The starting design is a 63-residue minibinder that lays its single strand alongside a strand of the target and rests its helices on the neighbouring surface. The target is a periplasmic component of the Tol biopolymer transport system from Cyanobacteriota. All structures and binding outcomes here are computed, and none comes from an experiment.

Target sequence: MKEKIFFIWLGRFLASFGLLSGISACNSPLLITPQVPAGGLNSFAPDQFPSYSADGRYLAFASDRSGRRSIYLFDLQEKRLVNLPNLNRGDSSQDQPSLNADGRLIAYISSERGKSDVMVYDRSQSRATLLTANLRGSVRNPTISGDGRQIAFETNQDGQWNIAIVNGQF

Starting design: SNPDDPGAIVIFGPGQMGEFREFLARLELENLKALVDILRKAAPRPLARPYFEAAEAELKRRQ

Predicted structure:
């Protein structure tokens, strides 16, 4: 498990294996760069924006594997993807997922209205709720609380990026 | 407005930390705890860091 932490893409650098003196190790830390595998992802490798449930059972992530940015949920106990009906709409992108503690609620960014919006998907109802219908500008980086009662996100509605907080009804 | 109202969006800029602290002071304890949890997750981003520190300080004040 400790070797898997570099898959989280937290800016960790890999030390080169062996001695390659005079070629790559001269003066450059730039040789240590996180990489996304080209051409595909397996069912256990998150693409971007990984988010775990509190018990570590569920892993949400964003991936381009369907040809557009979409959200996937992996059940690490059952070792398979969880079906998310009505989340990944075919004419839009879904990105930046955040799971609550038990993995029932997924906060995310949707482009389905032609702009960025914060949505919350409830797995128990297979339904998403639009939270930012009345905001202008862009939104990003949603984070949902463990109990699902609050969501924080960033918005530039007022001309600069500010913190926004909303109480959920989930 | 009531900081615990469902669905209400409250926005705070960097120059509004006083307003943010007043908002924190009016939150019920359960919602304050949930907000501290959110902001701890967000705090690696520099924009969120001051809000996390303020929320954590308010929670500690109530202990």
């Amino acid at each position: 498990m400790k070797e898997k932490i570099f898959f989280i893409w937290l800016g960790r650098f890999l030390a080169s294996f062996g001695l390659l003196s005079g070629i790559s190790a001269c003066n450059s830390p730039l040789l240590i760069t996180p990489q996304v595998p080209a051409g595909g992802l397996n069912s256990f490798a998150p693409d971007q924006f990984p988010s775990y449930s509190a018990d570590g059972r569920y892993l949400a992530f964003a991936s381009d594997r369907s040809g557009r940015r979409s959200i996937y949920l992996f059940d690490l106990q059952e070792k398979r993807l969880v079906n998310l009906p009505n989340l990944n709409r075919g004419d839009s992108s879904q990105d930046q997922p955040s799971l609550n503690a038990d993995g029932r609620l997924i906060a995310y960014i949707s482009s389905e209205r032609g702009k960025s919006d914060v949505m919350v998907y409830d797995r128990s109802q297979s339904r998403a709720t639009l939270l930012t219908a009345n905001l202008r500008g862009s939104v990003r980086n949603p984070t949902i609380s463990g109990d699902g009662r609050q969501i924080a996100f960033e918005t530039n509605q007022d001309g600069q990026w500010n913190i926004a907080i909303v109480n959920g009804q989930f | 407005s009531n900081p615990d109202d469902p669905g209400a969006i409250v926005i705070f800029g960097p120059g509004q930390m006083g307003e943010f602290r007043e908002f924190l002071a009016r939150l019920e304890l359960e919602n304050l705890k949930a907000l501290v949890d959110i902001l701890r997750k967000a705090a690696p981003r520099p924009l969120a860091r001051p809000y996390f520190e303020a929320a954590e300080a308010e929670l500690k004040r109530r202990q």

Binder residues Gly7, Val10 and Phe12 pair through their backbones with target Asn167, Ile165 and Ile163. The binder's first helix covers target Ile165, its second lies across Thr143 and Gln150, and its third meets Trp161 and Ile163.

## Trial 1

Does the Phe20Tyr/Leu47Pro variant hold the target more tightly? Seemingly not; its predicted grip loosens greatly, and no reliable bound arrangement emerges. Previously, Phe20 touches target Ile165, and Leu47 rests against target Glu154, Trp161 and Ile163. Proline may sacrifice that packing and distort the third helix, though burying tyrosine's hydroxyl could also be costly.

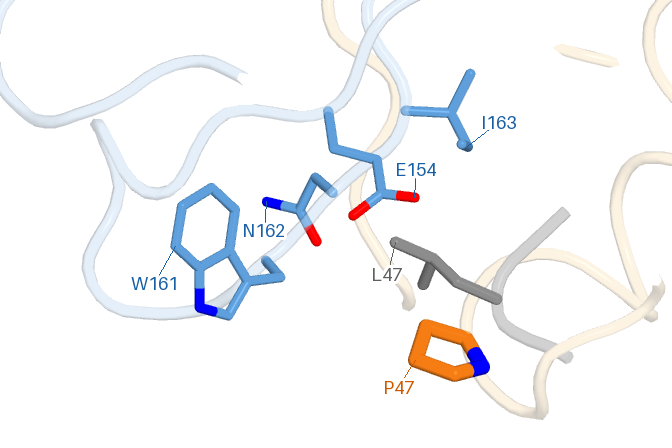
Leu47Pro beside target Glu154, Trp161 and Ile163, with the old side chain gray, the new one orange and target residues blue. Here and below, any dashes link polar atoms that lie close in one sampled model; the discussion ignores those that don't recur across predictions.

## Trial 2

What is the net effect of Ile9Leu/Phe23Leu? A large predicted loss of binding, with the binder's placement now uncertain. Ile9 originally nestles among target Thr132, Leu135, Phe153 and Val166, while Phe23 covers target Ile165. Both replacements remain hydrophobic, suggesting that shape matters at one or both positions.

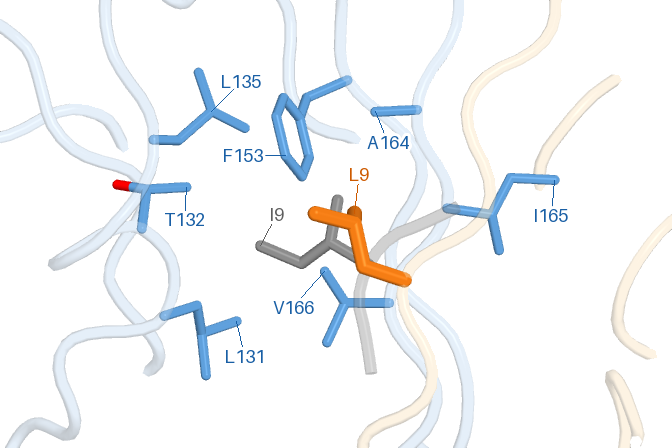
Ile9Leu among target Thr132, Leu135, Phe153 and Val166.

## Trial 3

Would Pro6Lys/Ala34Ser make the complex more or less stable? It is predicted to be about equally stable. Loop position 6 trades packing against target Gln169 for a glancing contact with Asn167. Ser34, like alanine, only grazes target Ser145, Asp147 and Gln150, so both positions appear peripheral.

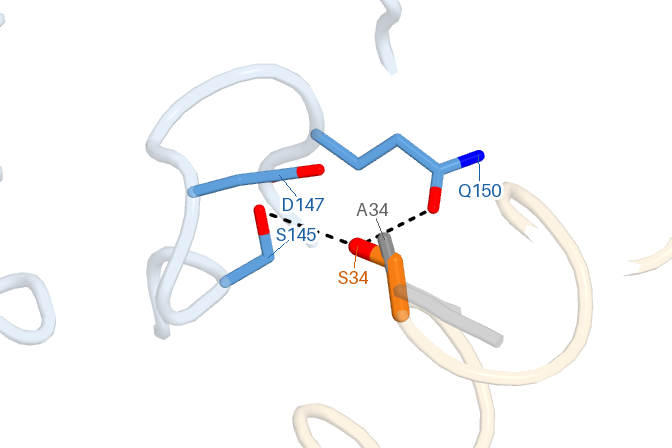
Ala34Ser near target Ser145, Asp147 and Gln150.

## Trial 4

Does Val10His make the design bind better? Yes, predicted binding rises sharply, and the mutation is carried forward. Histidine is larger and more polar than valine, yet both make the same backbone hydrogen bond from the binder's strand to target Ile165. The contacts do not explain the gain.

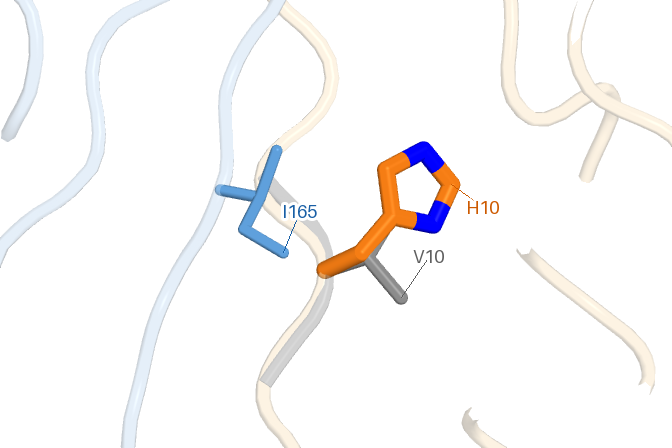
Val10His beside target Ile165.

## Trial 5

Does adding Ile9Met/Tyr51Phe tighten the hold on the target? Seemingly yes; modelled binding improves, and both mutations stay. Met9 keeps isoleucine's contacts with target Leu135, Phe153 and Val166 but leaves Thr132, while Phe51 sits against target Ile163 as tyrosine does. Backbone hydrogen bonding to target Asn167 shifts from binder Asp4 to Asp5 and Ala8. Flexible methionine may let the strand settle, or phenylalanine may better suit its nonpolar neighbour; their effects cannot be separated.

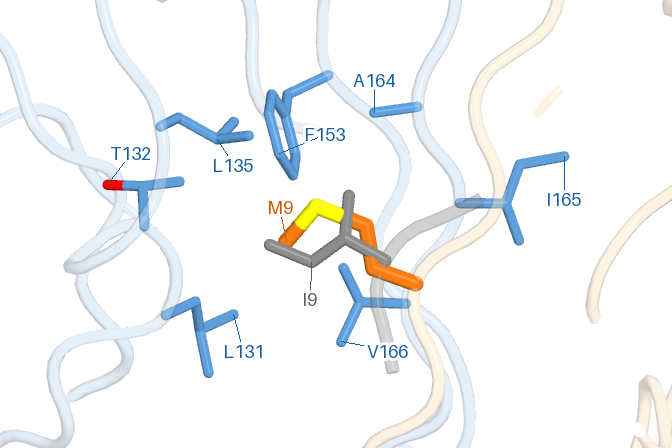
Ile9Met among target Thr132, Leu135, Phe153 and Val166.

## Trial 6

What happens to binding when the best design so far receives Ala8Tyr/Leu35Ser? No net effect is predicted. Strand position 8 loses its backbone pairing with target Asn167. In the second helix, Ser35 gives up packing on target Ile165 but adds a hydrogen bond to Gln150. Nearby, binder Asn31 also bonds to target Gln150, while binder Glu30 approaches the like-charged target Asp147. Gains and losses may cancel.

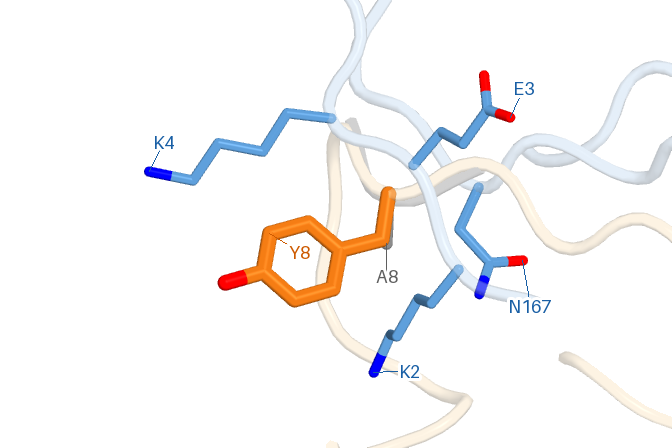
Ala8Tyr with target Lys2, Glu3, Lys4 and Asn167.

## Trial 7

If His10Phe goes into the binder, is the complex more or less stable? Its computed stability is about the same, so histidine stays. The backbone bond to target Ile165 persists. Since phenylalanine serves as well, histidine's advantage over valine probably does not depend on its ring nitrogens.

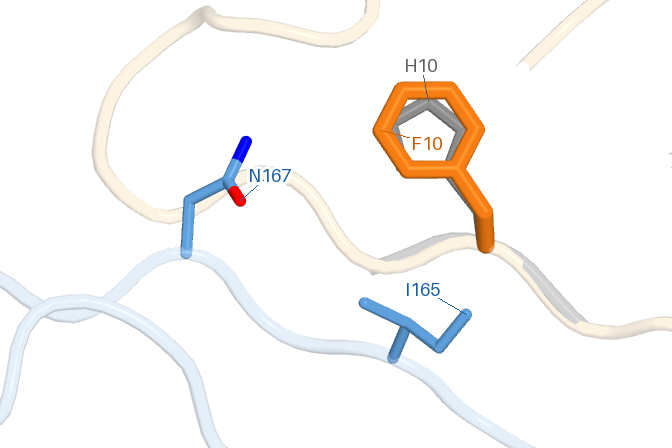
His10Phe beside target Ile165 and Asn167.

## Trial 8

Does Asn31Glu/Arg45Gly improve binding? No, predicted binding is far worse, with no dependable placement on the target. Beforehand, Asn31 hydrogen-bonds to target Arg149, and loop residue Arg45 bonds to target Asn141 and forms a salt bridge with Glu154. Glycine removes that side chain and loosens the loop, a plausible cause, although Glu31 may contribute.

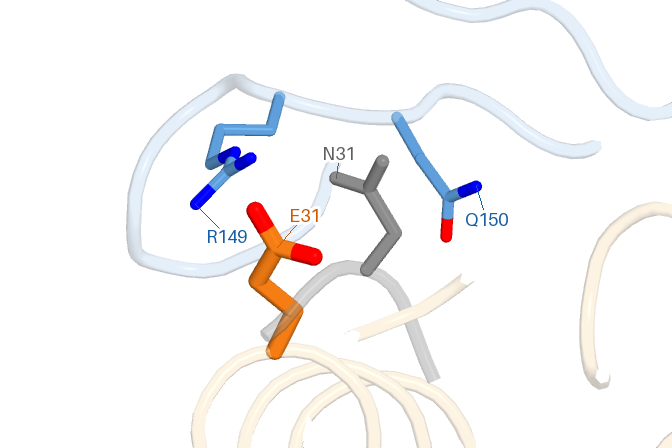
Asn31Glu, overlaid on the earlier design's pose, near target Arg149 and Gln150.

## Trial 9

Does the Ile38Ala variant grip the target more firmly? Seemingly yes; predicted binding improves, and alanine is kept. Ile38, in the second helix, presses against target residues 143 to 145 and 150 to 152. Alanine retains target Ser145 and Gln150 and bonds through its backbone to Thr143. Binder Phe12, Leu35 and Asp37 gain packing against target Ile165, Gln150 and Ser145, respectively, though Leu35 loses its backbone bond. The smaller side chain may let the helix sit closer.

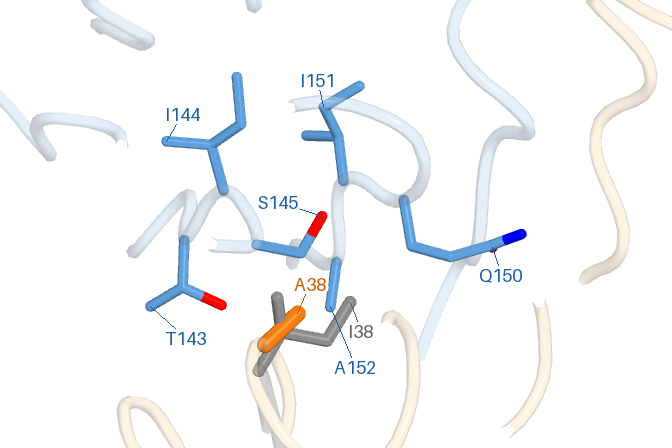
Ile38Ala facing target Thr143, Ser145, Gln150 and Ala152.

## Trial 10

What does Ala34Ser/Asp37Tyr do to binding overall? The prediction shows no net change. Ser34 adds a hydrogen bond to target Asp147, and binder Lys41 gains one to target Ser98. Tyr37 lies against target Ser145 and Gly146 but forfeits aspartate's bond to the Gly146 backbone, apparently an even trade.

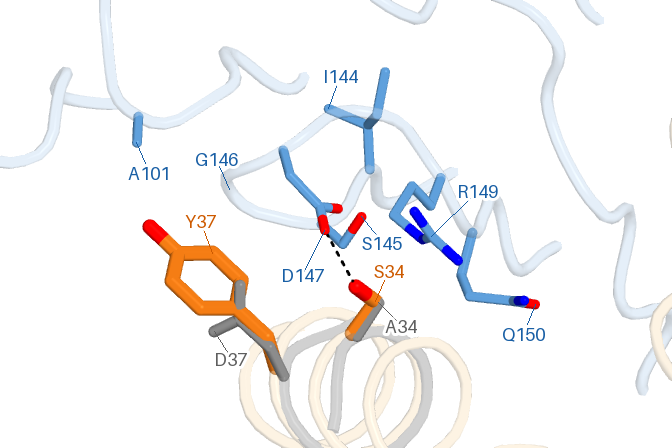
Ala34Ser/Asp37Tyr near target Ser145, Gly146, Asp147 and Gln150.

## Trial 11

Would the complex be more or less stable with Asn31Thr/Ala48Gln? Much less stable, by prediction, and without a trustworthy bound structure. In the best design so far, Asn31 only brushes target Arg149, Gln150 and Asn167, and Ala48 scarcely reaches target Ile163. These light contacts explain little, though glutamine might crowd the interface and threonine is a poor helix former.

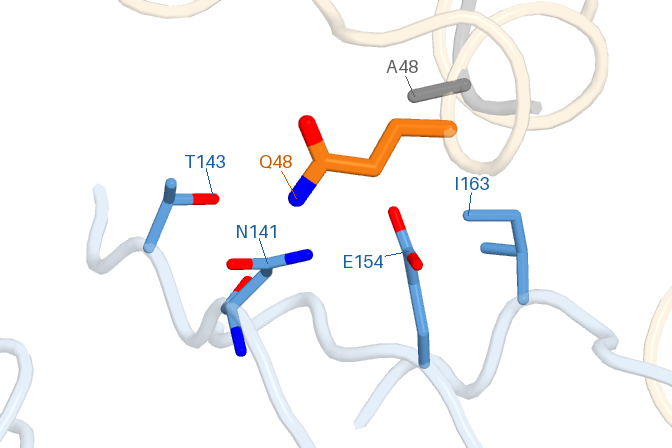
Ala48Gln, overlaid on the earlier design's pose, near target Glu154 and Ile163.

## Trial 12

Does Leu35Met/Leu39Gln help the design bind? No, computed binding falls steeply, and no clear docking position remains. Leu35 normally lies against target Gln150 and Ile165, while Leu39 just reaches target Ala152. Serine at position 35 is tolerated in an earlier pairing, so suspicion leans toward polar Gln39 disturbing the helix's packing, but neither mutation is tested alone.

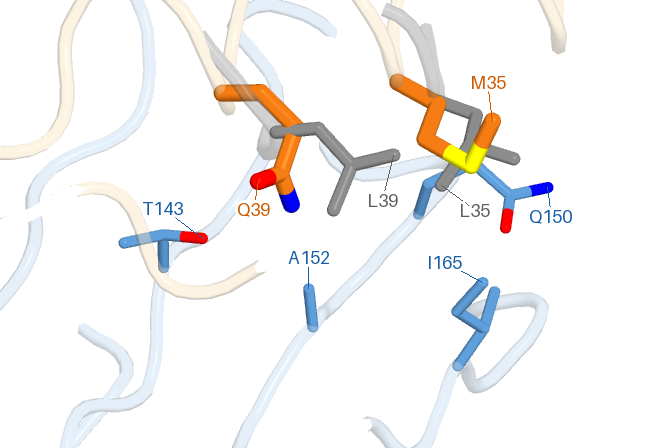
Leu35Met/Leu39Gln, overlaid on the earlier design's pose, near target Gln150, Ala152 and Ile165.

## Trial 13

Does the His10Tyr/Asp37Glu variant hold on more tightly? Seemingly not; its predicted grip stays similar. Tyr10, another ring, preserves the backbone bond to target Ile165. Glu37 keeps aspartate's charge, its contact with target Ser145 and its bond to the Gly146 backbone.

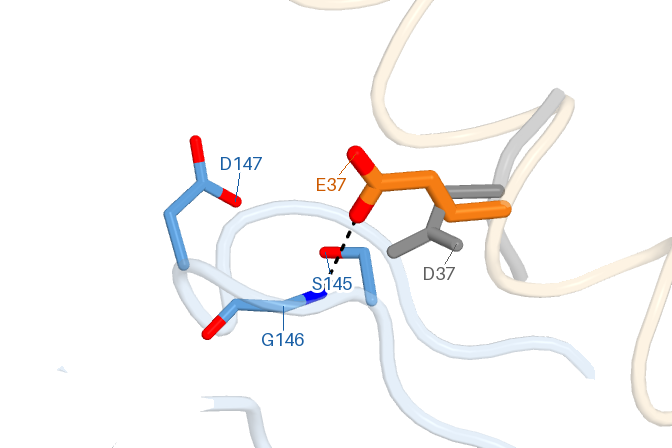
Asp37Glu beside target Ser145, Gly146 and Asp147.

## Trial 14

What is the net effect of Asp4Gln/Ala38His? A large loss in predicted binding. Position 4 loses a backbone bond to target Asn167, which the best design so far has regained. His38 hydrogen-bonds to target Thr143 and Gln150 and touches more surface than alanine, but binder Phe12, Ala34 and Asp37 lose their packing. As with isoleucine, bulk here may prop the helix away, although Gln4 could share the blame.

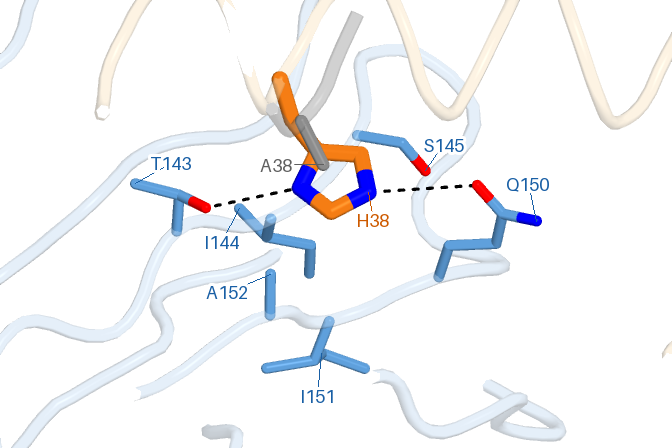
Ala38His facing target Thr143, Ser145, Gln150 and Ala152.

## Trial 15

With Ala42Leu, is the complex more or less stable? It is expected to be about as stable. Alanine, in the second helix, hardly reaches target Thr143, whereas leucine contacts Asn141, Thr143, Ala152 and Phe153. Binder Arg45 now leans on target Glu154 but also nears target Arg140, and repulsion may offset the extra packing.

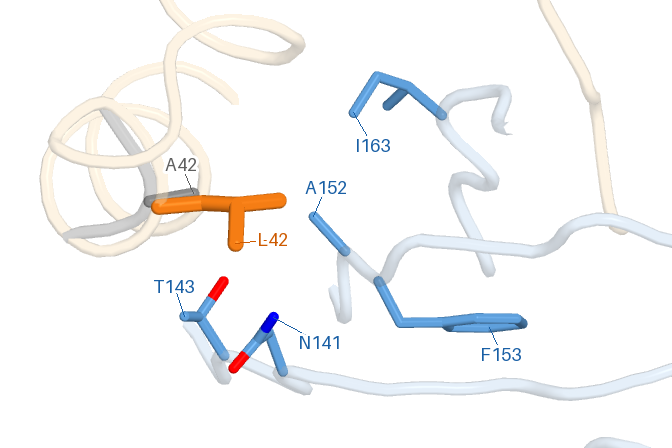
Ala42Leu near target Asn141, Thr143, Ala152 and Phe153.

## Trial 16

Does Met9Lys strengthen binding? No, predicted binding is far weaker, and the binder cannot be placed with confidence. Methionine sits among target Leu135, Phe153 and Val166. Lysine is similarly long and flexible, but burying its charge in that hydrophobic patch is probably too costly.

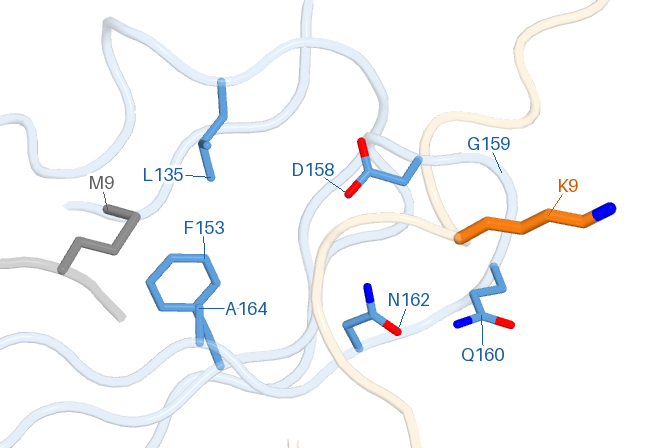
Met9Lys, overlaid on the earlier design's pose, near target Leu135 and Phe153.

## What the target wants

The best design overall carries Ile9Met/Val10His/Ile38Ala/Tyr51Phe and is predicted to bind far better than the start, with a confidently modelled interface.

Final design: SNPDDPGAMHIFGPGQMGEFREFLARLELENLKALVDALRKAAPRPLARPFFEAAEAELKRRQ

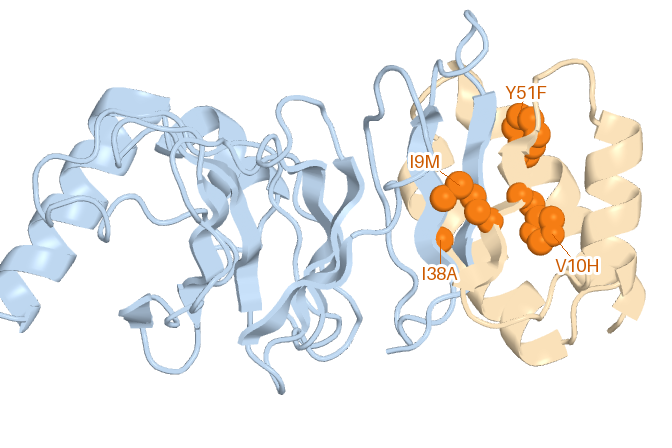
The final complex, with the target pale blue, the binder pale orange and side chains that differ from the start as orange spheres.

The predictions favor a binder strand paired with target Ile163, Ile165 and Asn167. Binder position 9 suits a hydrophobic side chain such as methionine, facing target Leu135, Phe153 and Val166. Position 10 does best with a ring, whether histidine, phenylalanine or tyrosine.

On the helices, the predictions favor small alanine at binder position 38. The best design also keeps hydrophobic Phe20, Phe23, Leu47 and Phe51 over target Ile163 and Ile165, and Arg45 beside target Asn141. Binder positions 6, 34, 37 and 42 tolerate the replacements tried, but added contacts alone do not ensure better predicted binding.

The clearest things to avoid are lysine's charge at binder position 9 and bulk at 38. Proline at 47, glycine at 45 and glutamine at 39 or 48 also look unfavorable, though the evidence for each comes only from paired mutations.